Recognition of a RelE/ParE Family Toxin by a Nanobody

A tyrosine projected from a helix of the target, a bacterial type II toxin-antitoxin system RelE/ParE family toxin, amid a site that ran across two helices and a strand. The structures and effects reported here all came from a structural model, and remain plausible predictions that no experiment has checked.

Target sequence: MKLVFSPVAIEDLQRLYIFISERNPSSLKKAAKRLRQAFEILKEHPLIGYELDHLTGIRELLVPFGKGNYVIRYRAEKKRVSIAHLWHSREDREAKEA

Starting nanobody, numbered sequentially along the chain: QVQLQESGGGLVQAGGSLRLSCAASRSTISLYIVNWYRQPPGMQRELVATIDFDGSTNYADSVKGRFTISRDRARNTVYLQMNSLKPEDTGVYYCNANLGVDRDSPDADYWGQGTQVTVSS

Here is the predicted structure of the unmutated complex.
């Protein structure tokens, strides 16, 4: 099963890495590793995430990390997993508080 | 997305040294795992050295003790210092950067165009 990132998902990933680097640079390696493990799970078990919308096939996987979760929104397609968006729940809380 | 440009290749006699540079633009190099690969004439591309997010490094057995990968955050550049060069080190050297989440997706894996290193006996 192949993994494909949308342009928005790549931007999300870079934003997430900048967010982590600014707060705790030593955590970036661990964060990337946790995400890599989550993506391997999605490639092996593409239907593991919660189905948000039956018509579009959009699913969501929550991956614990630190005080919150990575949120991965994706679509399981015939021969690939397409990553649509990703963020950390702490990003949303901090953005709202700012 | 990140763009990579290698430089510093050339012709050198066996036992000599070269320093390759991989300059990044449009993104910060420390957000990536950075690799040097090489492709010897008529052979498959092979991994030479890696520098991870935290600066930790790893090397192919064939270059350990002779090559050193390093990162200069201020210059947004990764280097490969190559000492005690041998004719078998001849090849095109490629810089590669990835976000560390999947090696099979081209969307998260970026390559330079390569720089030629030729080591004469």
């Amino acid at each position: 099963m192949k993994l494909v990132f949308s342009p928005v998902a790549i931007e999300d990933l870079q934003r997430l890495y900048i967010f982590i680097s600014e707060r705790n640079p030593s955590s970036l390696k661990k964060a990337a590793k946790r995400l890599r493990q989550a993506f391997e799970i999605l490639k092996e078990h593409p239907l593991i995430g919660y189905e948000l919308d039956h018509l579009t096939g959009i699913r969501e996987l929550l991956v614990p990390f630190g005080k919150g979760n990575y949120v991965i929104r994706y679509r399981a397609e015939k021969k690939r997993v397409s990553i649509a968006h990703l963020w950390h729940s702490r990003e949303d809380r901090e953005a709202k508080e700012a | 997305q990140v763009q990579l440009q290698e430089s510093g290749g050339g012709l050198v006699q066996a036992g000599g040294s070269l320093r390759l540079s991989c300059a990044a633009s449009r993104s910060t190099i420390s957000l990536y795992i950075v690799n040097w690969y090489r492709q010897p004439p008529g052979m498959q591309r092979e991994l030479v050295a890696t520098i991870d997010f935290d600066g930790s490094t790893n090397y192919a057995d064939s270059v350990k003790g002779r090559f050193t990968i390093s990162r200069d955050r201020a210059r947004n550049t990764v280097y490969l210092q190559m000492n005690s060069l041998k004719p078998e080190d001849t090849g095109v050297y490629y810089c590669n950067a990835n976000l560390g989440v999947d090696r099979d997706s081209p969307d998260a894996d970026y390559w330079g165009q390569g720089t030629q290193v030729t080591v004469s006996s």

That tyrosine, target Tyr17, met all three binding loops of the nanobody, through Leu31 in CDR1, Phe53 in CDR2 and Leu99 in CDR3. CDR2 also reached target Lys29, while CDR3 extended to the strand bearing target Leu3 and Phe5. Each step made substitutions in the incumbent, the best nanobody so far, and was judged against it.

(1) Leu99Tyr, in CDR3, was predicted to stabilize the complex and gave a new incumbent. The leucine had rested against target Leu13 and Tyr17, with a backbone hydrogen bond to the latter. Tyrosine kept these contacts and added target Gln14, so its broader ring probably covered more of the helix. Nearby, binder Ser27 replaced Tyr32 as the hydrogen-bond partner of Gln14, while binder Asp107 lost its packing against target Phe5.

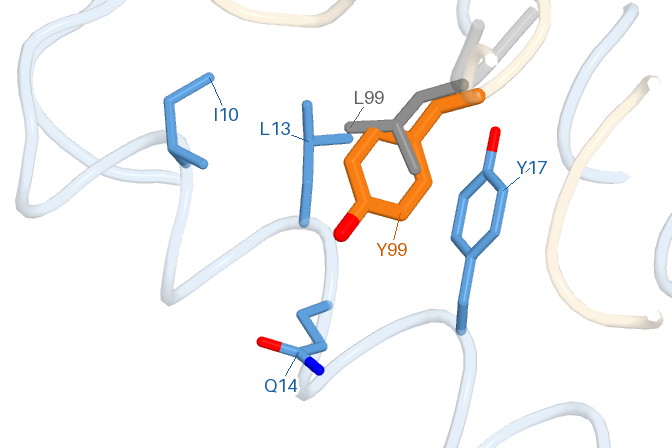
Leu99Tyr beside target Ile10, Leu13, Gln14 and Tyr17, with the old side chain gray, the new one orange and target residues blue. Only one of the repeated predictions is pictured each time, with dashes for its possible hydrogen bonds; the text counts only contacts that most of the models share.

(2) With Leu31Met in CDR1, predicted affinity decreased sharply. Leucine had lain against target Tyr17, and the variant could not be placed reliably on the toxin. Both side chains are hydrophobic, so the branched shape of leucine may have mattered more than its greasiness alone.

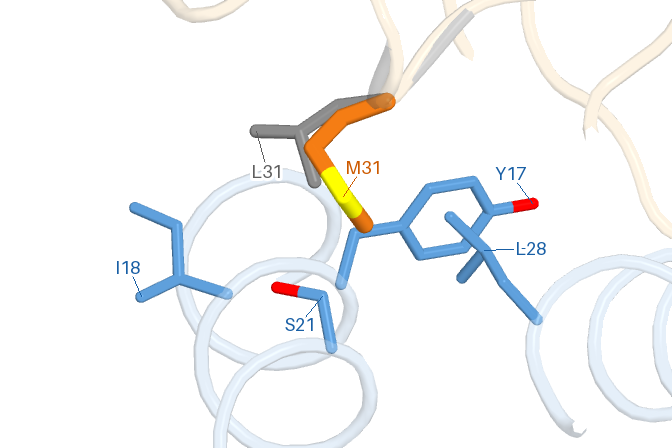
Leu31Met, overlaid on the incumbent's pose, with target Tyr17, Ile18, Ser21 and Leu28.

(3) Gly100Ser, in CDR3, was strongly disfavored by the calculation. The glycine backbone had hydrogen-bonded to target Arg36, whereas the variant had no dependable binding geometry. Serine has the same backbone groups, so the likelier difficulty was a lack of room or a loop conformation that suited only glycine.

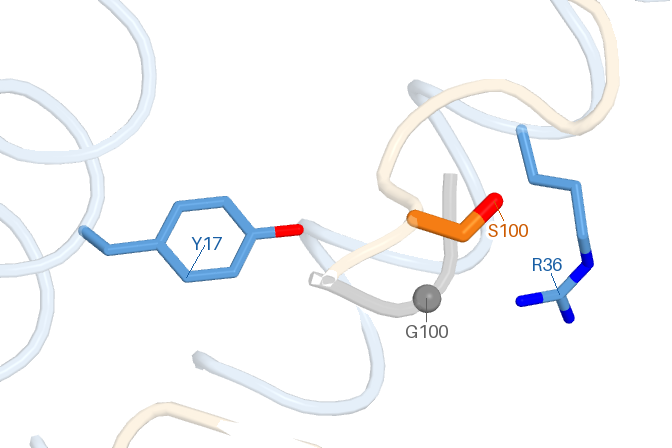
Gly100Ser, overlaid on the incumbent's pose, with target Tyr17 and Arg36.

(4) The variant combining Leu31Ile and Val101Asp was expected to be a much weaker binder. Its placement was uncertain. Val101 of CDR3 had sat among target Phe5, Leu13, Leu35 and Phe39, where burying a carboxylate would probably be costly. Isoleucine could also have disturbed the contact with target Tyr17, and the two effects were not separable.

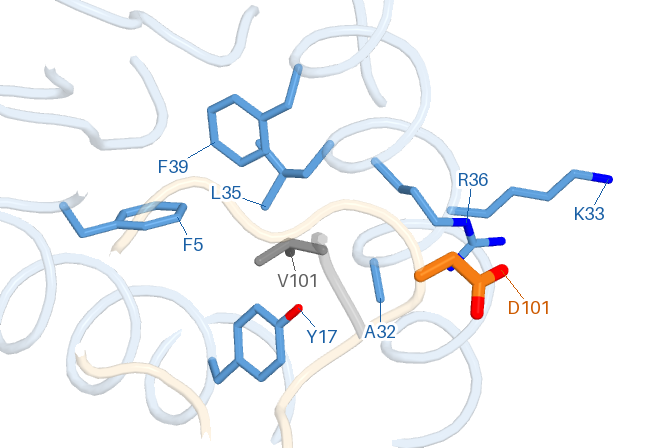
Val101Asp, overlaid on the incumbent's pose, with target residues including Phe5, Leu35 and Phe39.

(5) Ser27His, in CDR1, was predicted to destabilize the complex considerably. Histidine preserved the serine's hydrogen bond to target Gln14 and even added packing against that residue. The contacts did not explain the loss.

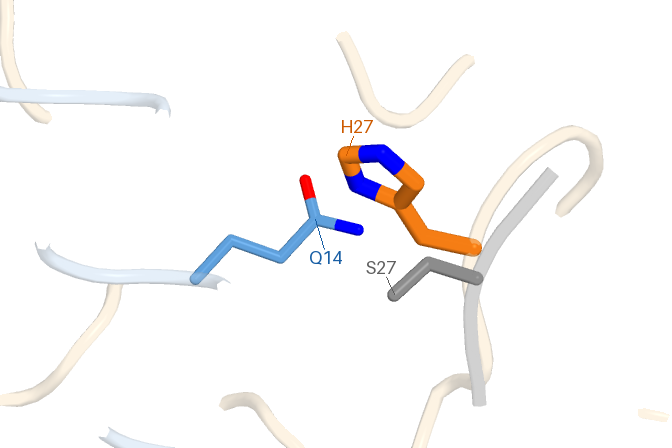
Ser27His beside target Gln14.

(6) Predicted affinity fell steeply when Ser30Asp was paired with Val101Lys. No credible arrangement of the complex emerged. Ser30 of CDR1 had only grazed target Leu28, while Val101 had occupied the hydrophobic pocket. Lysine seemed as ill suited to that pocket as aspartate, although the new charge in CDR1 may have contributed.

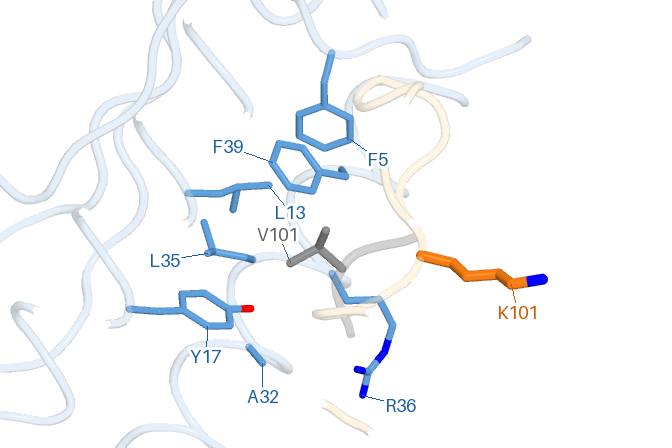
Val101Lys, overlaid on the incumbent's pose, with target residues including Phe5, Leu13, Leu35 and Phe39.

(7) The calculation strongly disfavored Val101Gln. The valine's nonpolar contacts gave way to an unresolved binding mode. Since this substitution was neutral and made alone, it suggested that polarity, even without charge, was a liability between the target's leucines and phenylalanines.

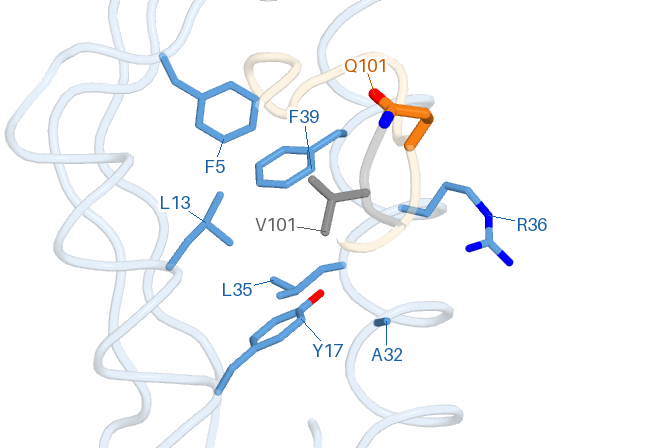
Val101Gln, overlaid on the incumbent's pose, with target residues including Phe5, Leu13, Leu35 and Phe39.

(8) Asp52Leu and Phe53Lys, together in CDR2, were predicted to destabilize the complex severely. Asp52 had formed a salt bridge with target Lys29, and Phe53 had nestled among target Tyr17, Leu28, Lys29 and Ala32. The variant, which could not be positioned with confidence, gave up both an acid and an aromatic ring and brought a positive charge near the lysine. Either substitution could have been responsible.

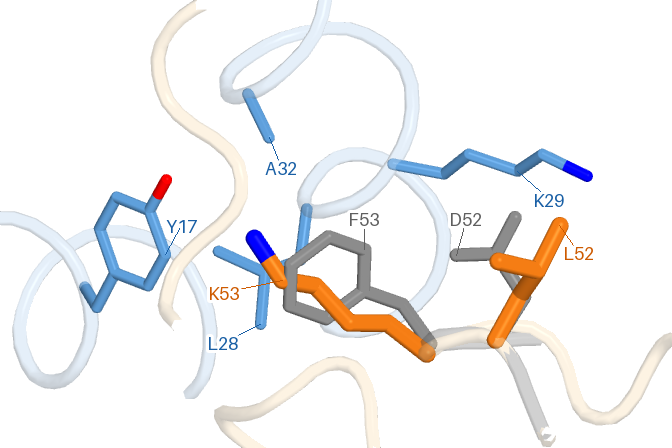
Asp52Leu and Phe53Lys, overlaid on the incumbent's pose, with target Tyr17, Leu28, Lys29 and Ala32.

(9) Arg26Tyr with Ser27Tyr lowered predicted affinity greatly. In CDR1, Arg26 had brushed target Gln14 and Ser27 had hydrogen-bonded to it. Afterward, Tyr26 made no lasting contact and Tyr27 only skimmed Gln14. Losing the bond may have mattered, but histidine had fared badly while keeping it, so bulk at position 27 was a possible common cause.

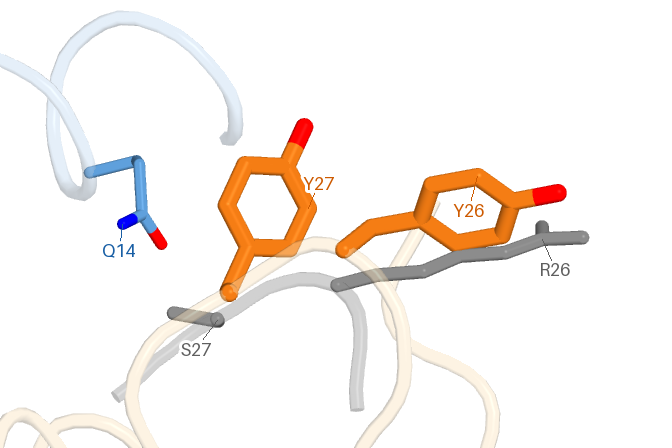
Arg26Tyr and Ser27Tyr near target Gln14.

(10) Ser56Thr and Val101Phe left predicted affinity essentially unchanged, and the incumbent stayed. Position 56 in CDR2 remained at the fringe of target Lys29. Phenylalanine retained the valine's contacts with target Phe5, Leu13 and Phe39 and exchanged Leu35 for Arg36, suggesting that the pocket could accept a larger hydrophobe. Binder Arg103 gained contacts with target Phe5 and Ile10, and Asp104 with target Lys2. Binder Asp102 lost its contact with target Leu3 and its salt bridge to Lys43, but also escaped the like charge of Glu40. These shifts may have roughly cancelled.

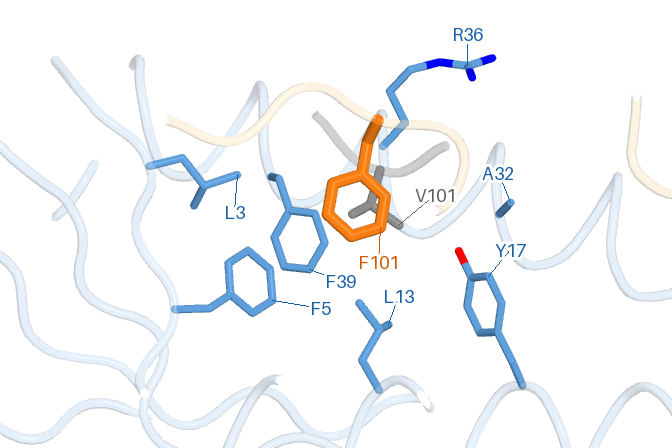
Val101Phe among target residues including Phe5, Leu13, Arg36 and Phe39.

(11) A far weaker binder was expected from Asp54Gly with Ser56Gly. Neither glycine held any persistent contact, so the salt bridge from Asp54 to target Lys29 was gone, and CDR2 was probably more flexible. Binder Val101 also lost target Phe5. A new salt bridge from binder Asp104 to target Lys43 evidently did not compensate.

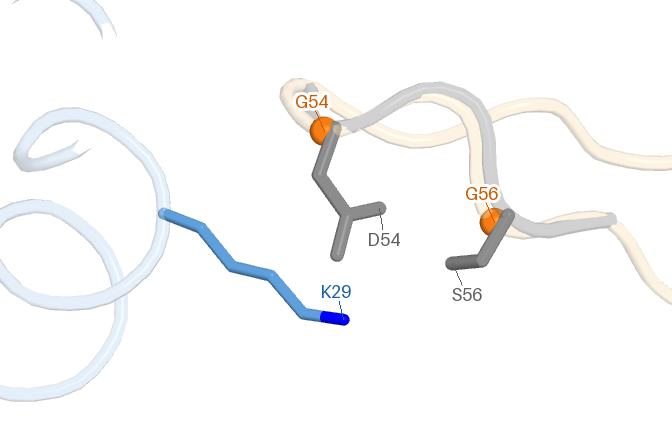
Asp54Gly and Ser56Gly near target Lys29.

(12) Val101Pro was heavily disfavored by the calculation. The variant had no well-defined seat on the toxin. Proline is nonpolar, like the valine that had filled the pocket, but its ring restricts the backbone and removes an amide hydrogen, which may have distorted CDR3.

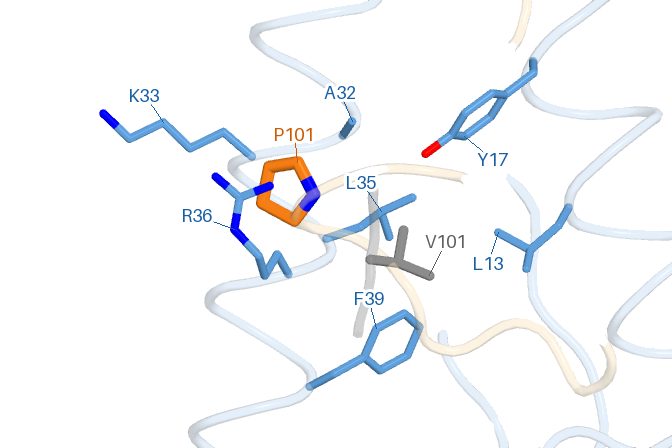
Val101Pro, overlaid on the incumbent's pose, with target residues including Leu13, Leu35 and Phe39.

(13) Predicted affinity increased with Asp107Glu in CDR3, and the substitution was carried forward. In the incumbent, aspartate had contacted only target Ile10. Glutamate also lay against target Val4 and Phe5 and hydrogen-bonded to the Phe5 backbone, although binder Val101 lost touch with Phe5. The extra methylene apparently brought the same charged group within better reach of the strand.

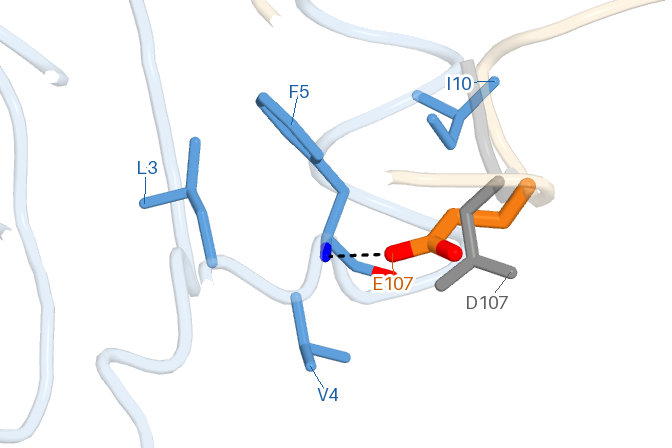
Asp107Glu beside target Leu3, Val4, Phe5 and Ile10.

(14) Glu107Phe was expected to give a much weaker binder. The ring still contacted target Val4, Phe5 and Ile10, but could not form the hydrogen bond to the Phe5 backbone. The bond from binder Ser105 to the backbone of target Leu3 vanished too. This strand edge seemed to need polar partners, for which packing was no replacement.

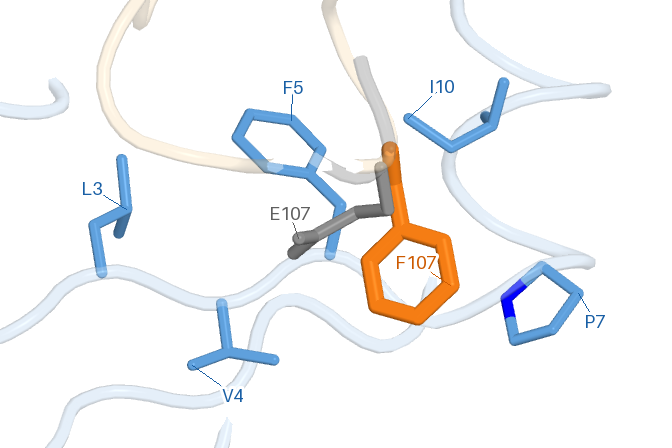
Glu107Phe beside target Leu3, Val4, Phe5, Pro7 and Ile10.

(15) Ala108Phe, in CDR3, was disfavored by the calculation. Alanine had scarcely reached target Ile10, whereas phenylalanine met target Phe5, Ile10 and Leu13. These added contacts did not account for the result, though the rigid ring may have been an awkward fit.

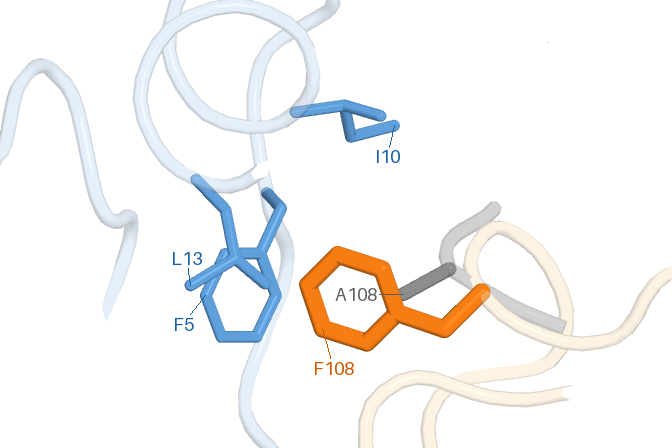
Ala108Phe among target Phe5, Ile10 and Leu13.

(16) Combining Arg26Tyr with Gly100Ser was predicted to destabilize the complex greatly. Arg26 had been marginal at target Gln14, Gly100 had bonded to target Arg36, and the variant's orientation could not be established. Gly100Ser alone had behaved similarly in step 3, so this revealed little about position 26.

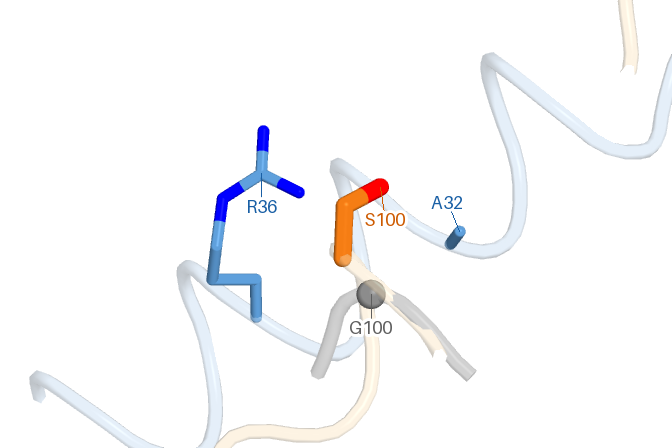
Gly100Ser, overlaid on the incumbent's pose, with target Ala32 and Arg36.

(17) Asp54Ser caused a large decrease in predicted affinity. Aspartate had both leaned against target Lys29 and paired with its charge, and with serine no convincing complex was found. Together with step 11, this suggested that the lysine needed an acid here even when binder Asp52 remained.

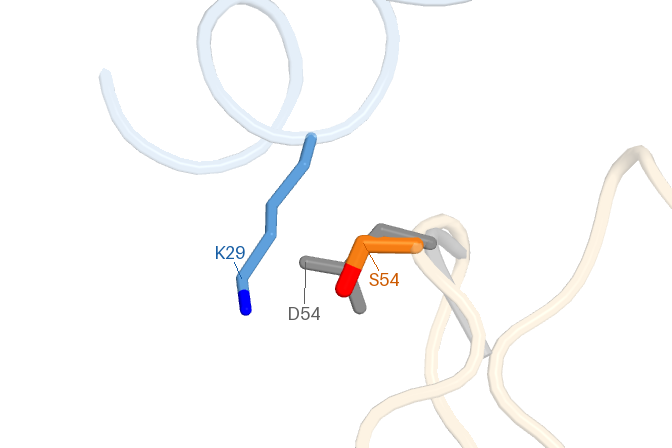
Asp54Ser, overlaid on the incumbent's pose, with target Lys29.

(18) The calculation favored Ser27Thr with Ala108Leu, and both passed into the incumbent. Threonine maintained the hydrogen bond to target Gln14. Leucine turned the alanine's slight contact into packing against target Phe5 and Ile10, perhaps fitting more easily than phenylalanine had. Binder Asp104 gained a salt bridge to target Lys43, while Val101 lost target Leu13. Neither substitution was tested alone, so the credit could not be assigned.

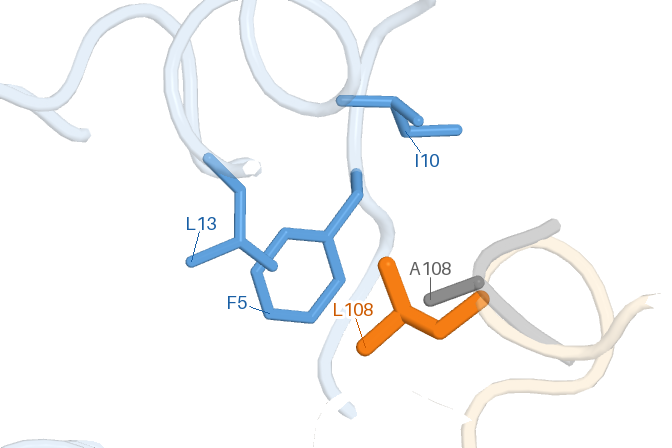
Ala108Leu beside target Phe5, Ile10 and Leu13.

(19) Tyr99Gln was expected to yield a weaker binder. Glutamine kept the tyrosine's contacts with target Leu13, Gln14 and Tyr17 and added a hydrogen bond to the Leu13 backbone. Elsewhere, binder Tyr110 bonded to target Gln14, Val101 regained target Leu13, and Leu108 lost target Ile10. As in step 1, a broad aromatic surface seemed to suit this helix, here more than extra hydrogen bonds did.

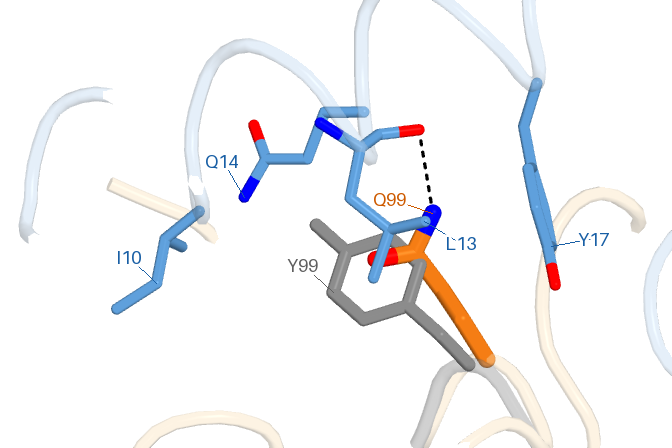
Tyr99Gln beside target Ile10, Leu13, Gln14 and Tyr17.

The best design was the incumbent from step 18, carrying Ser27Thr, Leu99Tyr, Asp107Glu and Ala108Leu. It was expected to be a far stronger binder than the starting nanobody, and its interface was modelled with confidence.

Final nanobody: QVQLQESGGGLVQAGGSLRLSCAASRTTISLYIVNWYRQPPGMQRELVATIDFDGSTNYADSVKGRFTISRDRARNTVYLQMNSLKPEDTGVYYCNANYGVDRDSPELDYWGQGTQVTVSS

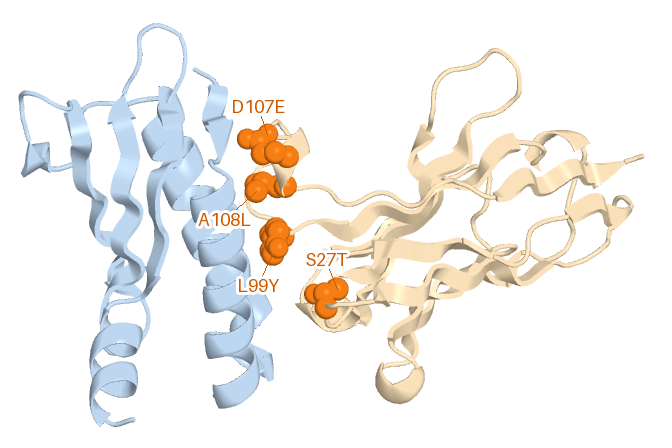
The whole final complex, with the target pale blue, the nanobody pale orange and side chains that differ from the start as orange spheres.

The predictions favored a binder that surrounded target Tyr17 with Leu31, Phe53 and an aromatic Tyr99, and offered target Lys29 the acids Asp52 and Asp54, although Asp52 and Phe53 were only tested together. They favored glycine at binder position 100 beside target Arg36, and a hydrophobe at 101 for the pocket near target Phe39, either valine or possibly phenylalanine. The target strand was best served by backbone hydrogen bonds from binder Ser105 and Glu107. The best design also placed Leu108 against target Phe5 and Ile10, a small hydroxyl side chain at 27 beside target Gln14, and Asp102 and Asp104 against target Lys43.

The calculations argued against charged, polar or proline residues at binder position 101, serine at 100, methionine at 31, loss of the acid at 54, and aromatic rings at 27, 107 or 108. Additional contacts did not in themselves raise predicted affinity, which appeared to depend on matching the size and polarity of each part of the site.